Mutating a nanobody against a DUF2622 domain-containing protein

Target, a DUF2622 domain-containing protein from Pseudomonadota: MAKFTVRVVLQGASWEDYEDLHEAMEQLGFLRYLIGKNDNKVQLPDAEYNYDGVIDDMHEVLRRAKRAAGRVGKESSILVTKAAGRTWSNLDPY

Starting nanobody (numbered sequentially along the chain): EVQLVESGGGLVQPGGSLRLSCAASGSISSDDDMAWYRQAPGKGRELVAGIGLDDFTDYADSVKGRFTISRDNAKNTLYLQMNSLRPEDTAVYYCAFDKIDYETDSLETYWGQGTLVTVSS

Here is the predicted structure of the unmutated complex.
């Protein structure tokens, strides 16, 4: 299964808009955490999401992320990266 | 390269129904995403309902259970059935078509001109 990291930046958005974004993204399978080897969840940095679902095509992941961001009613910039691997330092527990 | 024409808007009383249509022409694929957005005066354009690959559908929370998105691939036409309309549904409704440009790996959105829906007693 492919894994993706997705970054979404909203233009002119409040903290409340970003909370709405998090909920909309989660509903479409974009999570704010990674799962480590011991099933520990770690929180991603701000504006980043993890997609680890059934979609294997980065363009379809982009369409789905744009769909979620569209619910907020603010302009968005979205970057989708198909991950060859991910590693981290000093991420908070989720 | 994609042209969209909306129709079906109008004036309706609260509790009424309308059916919006969006005729699409040009380079259309069943893999492309289509959606309805709306924009009320002084607000941003927000997603109302979308339909994508394998007819995957989703809706804004404010319209769930009242609106139904559908499409007719033979006619390249997108529909939005709007039931139990409320004054807060008043907006210009836009059909949107999201096409991936595989040469640039980017997404381009095509918009219709919009159709006005007014819900007023």

All structures and binding effects described here are computed, and only experiments could confirm them.

1. D105L, in CDR3 of the starting design, is predicted to weaken binding. Asp105 lies against the target's Met58 and hydrogen-bonds to its His59. Leucine cannot make that bond and only grazes His59, and the nanobody's Tyr102 loses its packing on the same histidine. A well-placed polar group seems to matter more here than added hydrophobic surface. The starting design remains the template, the best design so far and the basis for the next trial.

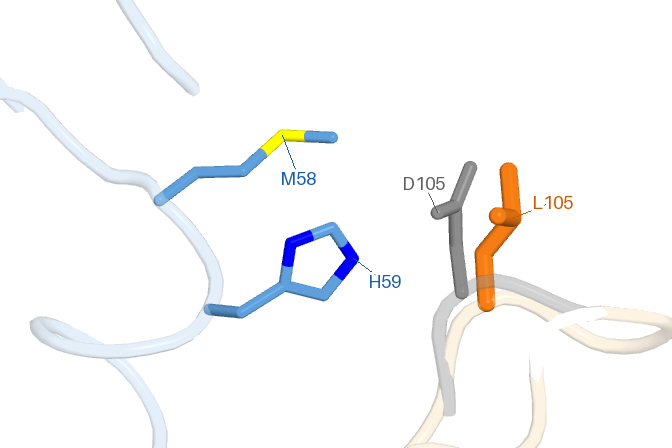
D105L beside the target's Met58 and His59, with the old side chain in gray, the new one in orange and target residues in blue. Dashes in these pictures mark polar contacts in a single prediction; the text follows the consensus of the predictions, so the two can differ.

2. With L53K, in CDR2, predicted binding is stronger. Leu53 rests against the target's Glu60, whereas lysine makes only slight contact with it, so packing does not explain the gain. More likely, a positive charge is a better neighbour for the carboxylate than a hydrocarbon is. Lys53 is carried forward into the new template.

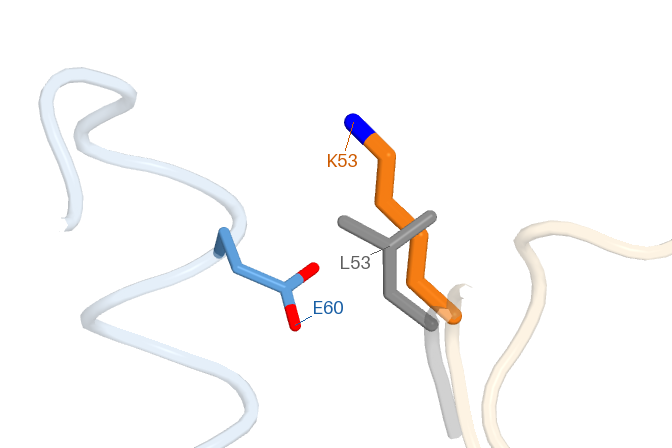
L53K and the target's Glu60.

3. The CDR2 mutation G52P is predicted to bind worse than the template. Gly52 just brushes the target's Arg67, and proline has no consistent contact with the target, although the nanobody's Ile100 gains packing on the target's Arg63. These small changes say little about the cause. The loop may need the compactness or backbone freedom of glycine, which is retained.

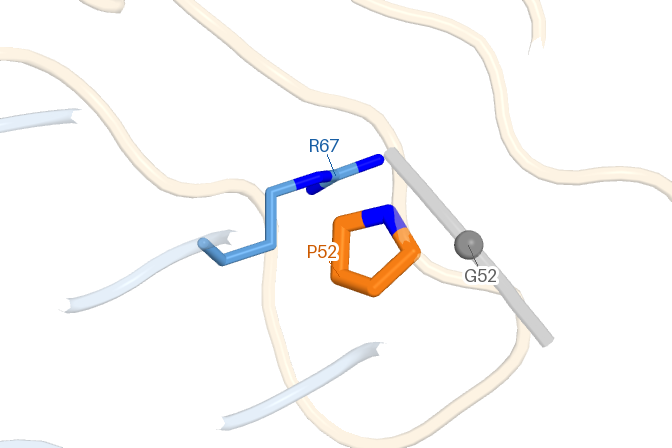
G52P shown with Arg67 of the target.

4. F56N, also in CDR2, gives weaker predicted binding. The Phe56 ring lies against the target's Leu28 and Arg64, while asparagine gives up both and only skims the target's Arg67. The nanobody's Leu107 picks up contact with the target's Arg63, but the neutral amide itself appears to offer nothing in exchange for the lost packing. The template keeps Phe56.

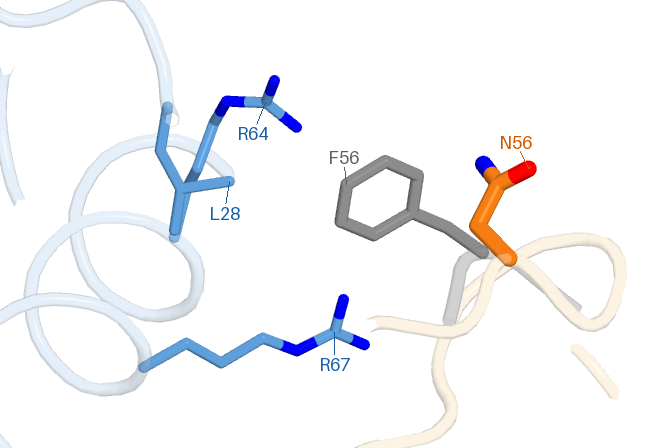
F56N with the target's Leu28, Arg64 and Arg67.

5. L107Y, in CDR3, is predicted to weaken binding greatly. Leu107 sits against the target's Leu62 and Lys66, where it can use the hydrocarbon portion of the lysine side chain. With tyrosine the complex cannot be modelled reliably, so there are no new contacts to read. A long, rigid ring may simply not fit this spot on the helix, and leucine stays.

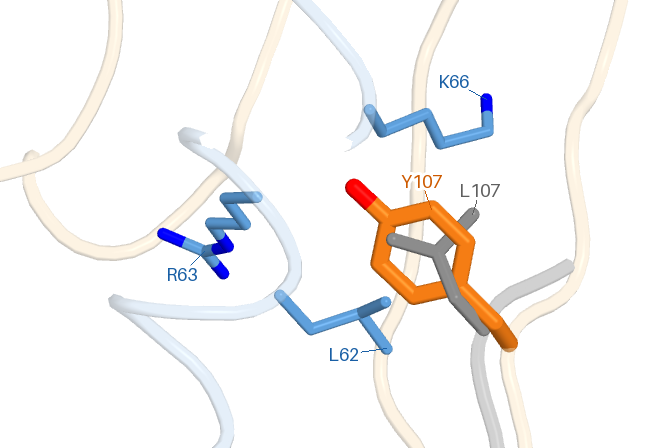
L107Y among the target's Leu62, Arg63 and Lys66.

6. For G50H, in CDR2, predicted binding is much weaker. Histidine presses against the target's Arg67, which Gly50 hardly reaches, and the nanobody's Leu107 gains contact with the target's Arg63. However, the nanobody loses the salt bridge from its Asp33 to Arg67, the hydrogen bond from its Tyr37 to the target's Lys66, and the packing of its Phe56 on the target's Leu28. The empty space at position 50 probably lets Arg67 settle among its partners. The mutation is dropped.

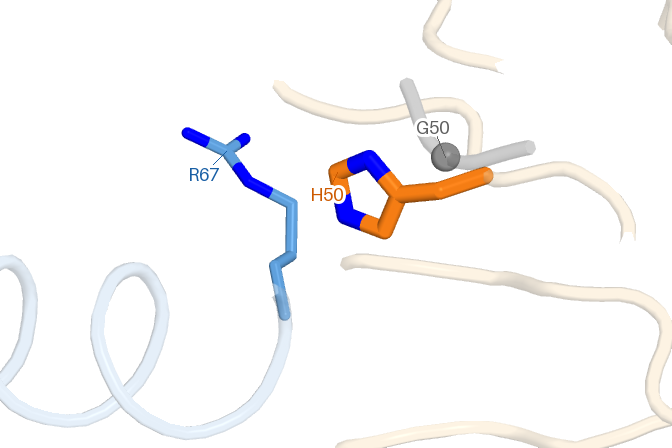
G50H next to the target's Arg67.

7. D31E, in CDR1, leaves predicted binding about the same. Aspartate and glutamate both make only glancing contact with the target's Arg63, though the nanobody's Leu107 now leans on that arginine too. Lengthening an acid that is so lightly engaged seems to matter little, and the template is unchanged.

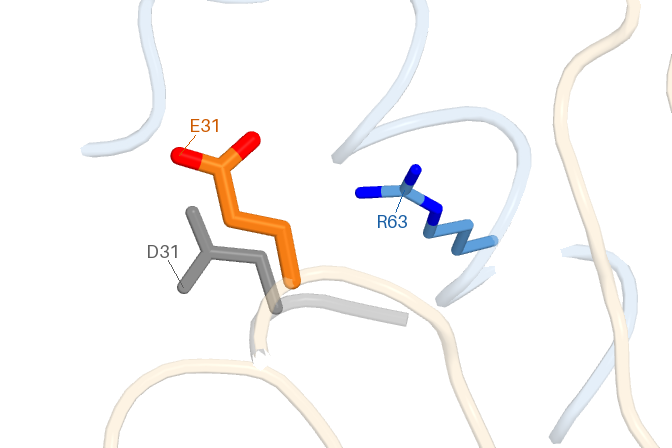
D31E and Arg63 of the target.

8. D105Y is predicted to bind more weakly. Like leucine in trial 1, tyrosine loses the aspartate's packing on the target's Met58 and its hydrogen bond to His59, keeping only a light touch on the histidine. The nanobody's Phe56 also comes away from the target's Leu28. Tyrosine can form hydrogen bonds, but its hydroxyl lies much farther from the backbone, so the two results suggest a need for a short polar side chain. Asp105 is kept.

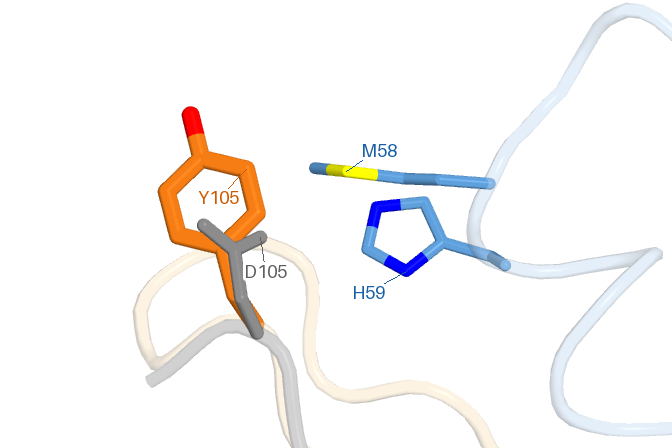
D105Y with the target's Met58 and His59.

9. G50D is predicted to bind far worse. Unlike glycine, the aspartate lies against the target's Arg67 and forms a salt bridge with it, and the nanobody's Asp33 gains a bridge to the target's Arg63. Meanwhile, the nanobody's Asp58 loses its packing on Arg67, and its Phe56 loses the target's Leu28. Histidine and aspartate both add contact here and both disturb their neighbours, which points to a lack of room that even a complementary charge cannot overcome. Gly50 stays.

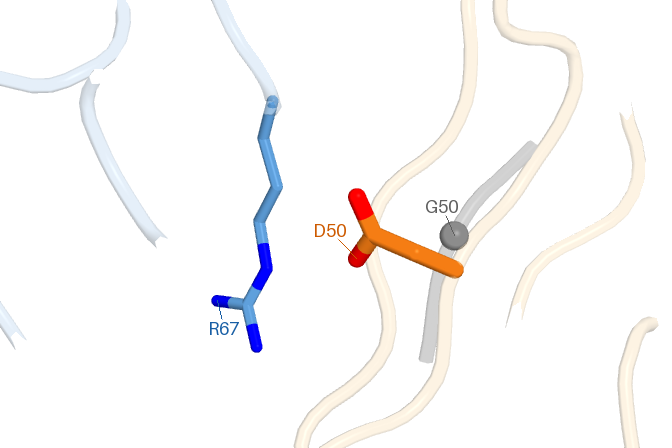
G50D beside Arg67 of the target.

10. With D58S, in CDR2, predicted binding is much weaker. In the template, Asp58 rests on the target's Arg67 and forms salt bridges with both Arg67 and Arg71, a helical turn apart. The serine variant yields no dependable model of the complex. Serine is shorter and uncharged, and presumably cannot hold the two arginines, so the mutation is discarded.

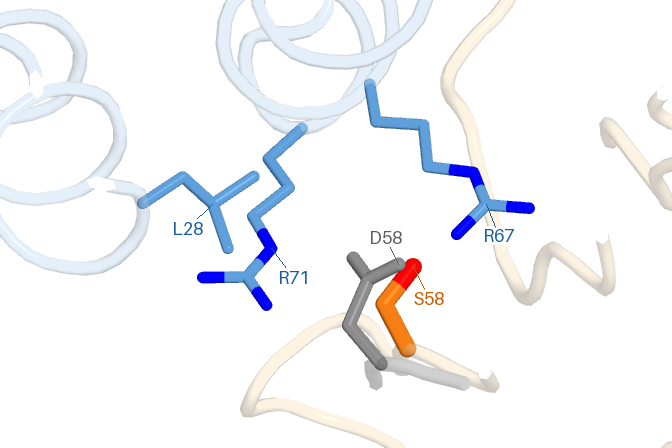
D58S with the target's Leu28, Arg67 and Arg71.

11. G52Y is predicted to weaken binding severely. Glycine's faint contact with the target's Arg67 gives way to a complex whose arrangement is too uncertain to interpret. Taken with the proline in trial 3, this suggests that position 52 needs minimal bulk, a flexible backbone or both. The template retains glycine.

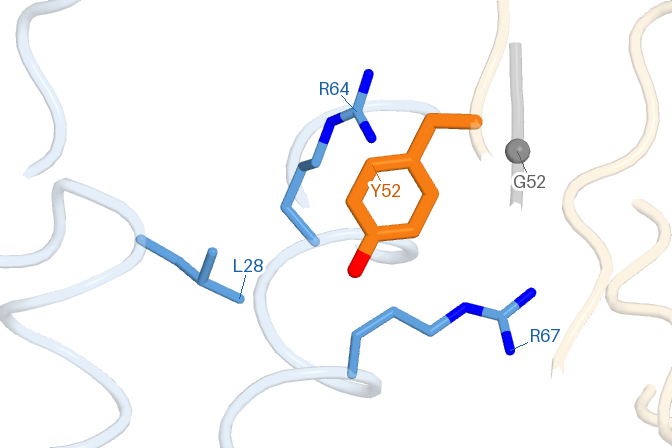
G52Y near the target's Leu28, Arg64 and Arg67.

12. The D58N variant is predicted to bind far more weakly. Asparagine has nearly the size and shape of aspartate and can still hydrogen-bond, but it cannot form the salt bridges to the target's Arg67 and Arg71. Again, no trustworthy binding arrangement emerges. So conservative a change implicates the negative charge itself, and Asp58 remains.

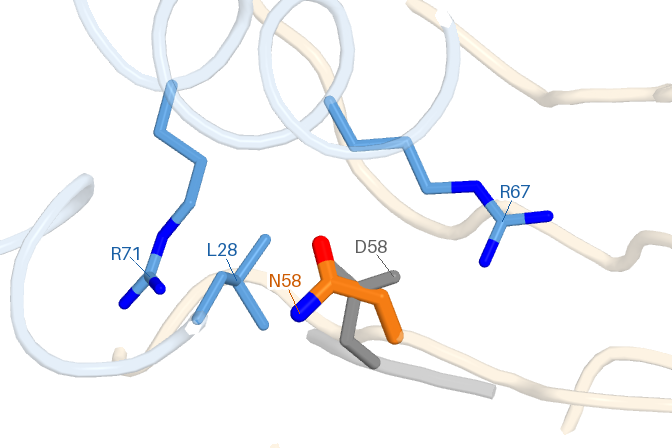
D58N alongside Leu28, Arg67 and Arg71 of the target.

13. D58T also makes predicted binding much weaker. Threonine offers a hydroxyl and a methyl group where the carboxylate paired with the target's Arg67 and Arg71, and the nanobody cannot be placed on the target with any certainty. Serine, asparagine and threonine differ in shape but are all neutral, which reinforces the case for an acid here. The template is unchanged.

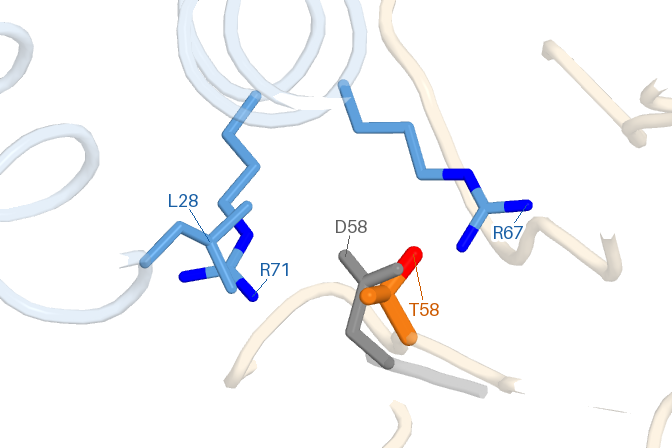
D58T and the target's Leu28, Arg67 and Arg71.

14. For D98G, in CDR3, the prediction is much weaker binding. Asp98 lies against the target's Lys66 and forms a salt bridge with it. Glycine can do neither, and the resulting model is too uncertain to assign contacts. Losing the charge pair is a likely cause, although glycine may also loosen CDR3, and this trial cannot separate the two effects. Asp98 is retained.

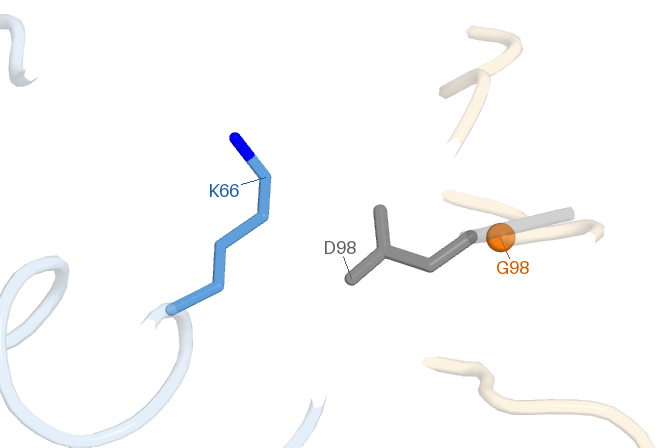
D98G facing the target's Lys66.

15. I100S, in CDR3, is predicted to strengthen binding. Serine keeps the packing that isoleucine had on the target's His59 and adds a hydrogen bond to its Arg63. That arginine also exchanges salt-bridge partners on the nanobody, from Asp32 to Asp33, while the nanobody's Tyr37 and Lys53 gain packing on the target's Gly70 and Glu60, respectively. A small hydroxyl-bearing side chain appears to suit this polar patch and may let the surrounding residues sit closer. Ser100 joins Lys53 in the template.

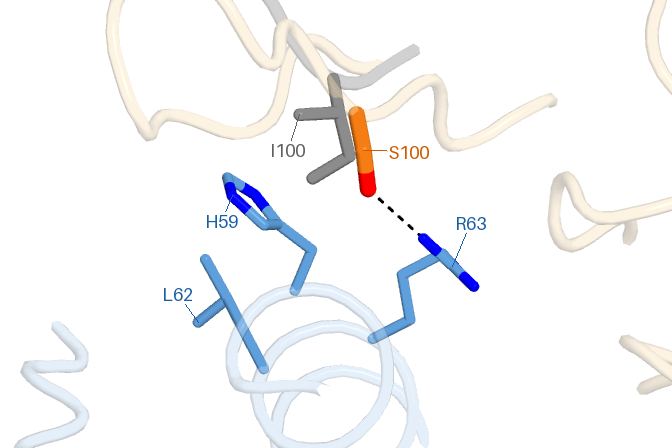
I100S with the target's His59, Leu62 and Arg63.

16. The F56E variant is predicted to bind more tightly. Glutamate trades the ring's packing on the target's Leu28 and Arg64 for a salt bridge with Arg64. The gain comes even though the nanobody's Lys53 loses a salt bridge to the target's Glu60 and its Asp58 loses packing on the target's Arg67. The contrast with asparagine in trial 4, albeit on an earlier template, suggests that the ring is dispensable when its replacement has the charge and reach to pair with Arg64. Glu56 is carried forward.

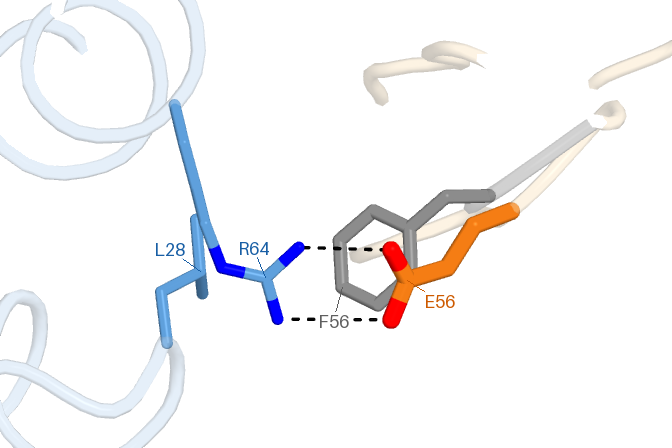
F56E beside the target's Leu28 and Arg64.

17. With D33F, in CDR1, predicted binding is far weaker. Asp33 lies against the target's Arg63 and Arg67 and forms salt bridges with both, whereas phenylalanine keeps only packing on Arg67. The nanobody's Glu56 gains a bridge to Arg67 and its Asp98 gains packing on the target's Lys66, but its Tyr37, Leu47 and Lys53 lose packing on the target's Gly70, Arg71 and Glu60, respectively. The ring probably both removes a central charge and nudges the two proteins out of register. Asp33 stays.

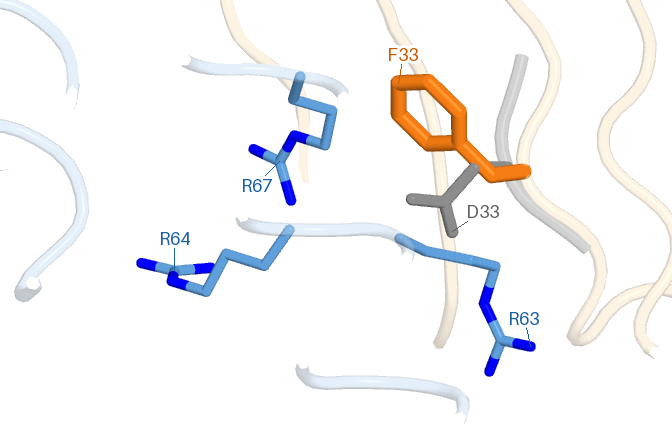
D33F among the target's Arg63, Arg64 and Arg67.

The best design overall is L53K/F56E/I100S. It is predicted to bind much more tightly than the starting nanobody, and its interface is modelled with confidence.

Final nanobody: EVQLVESGGGLVQPGGSLRLSCAASGSISSDDDMAWYRQAPGKGRELVAGIGKDDETDYADSVKGRFTISRDNAKNTLYLQMNSLRPEDTAVYYCAFDKSDYETDSLETYWGQGTLVTVSS

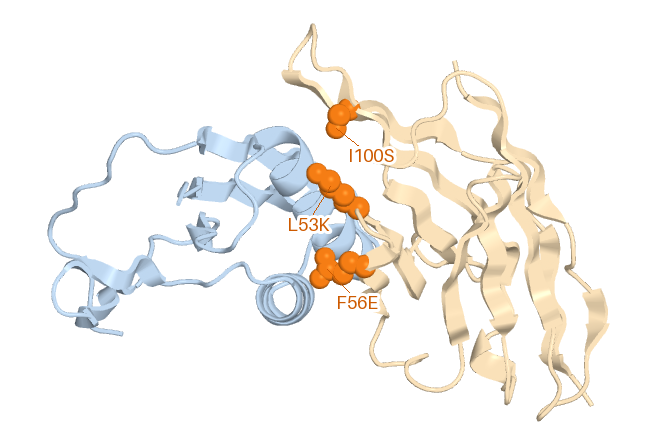
The final complex, with the target in pale blue, the nanobody in pale orange and the side chains changed by L53K/F56E/I100S as orange spheres.

The predictions favor a binder that meets this target's strongly basic helix with well-placed acids. In the final design, the nanobody's Asp33 pairs with the target's Arg63 and Arg67, Glu56 with Arg64, Asp58 with Arg67, and Asp98 with Lys66. Positions 33, 58 and 98 appear especially dependent on their carboxylates. The nanobody's Asp61 also pairs with the target's Arg71, though it sits near the like-charged Glu23 and was never varied. Opposite the target's acidic Glu60, the preference reverses, and lysine is favored over leucine at position 53.

Around the target's His59, the predictions favor short polar side chains on the binder: Ser100, which also hydrogen-bonds to the target's Arg63, and Asp105. Nonpolar packing comes from the binder's Leu107 against the target's Leu62, Arg63 and Lys66, and from framework Leu47 against the target's Arg67, Gly70 and Arg71. Leu47 also makes a backbone hydrogen bond to Gly70, and the binder's Tyr37, Tyr102 and Thr109 add further contacts, but none of these four positions was mutated.

The changes to avoid, by these predictions, are neutralizing the central acids, putting large hydrophobic side chains at 105 or a bulky ring at 107, using a short neutral amide at 56, and replacing the glycines at 50 and 52. Even a new salt bridge is disfavored when it comes at the expense of the contacts already around the target's Arg67.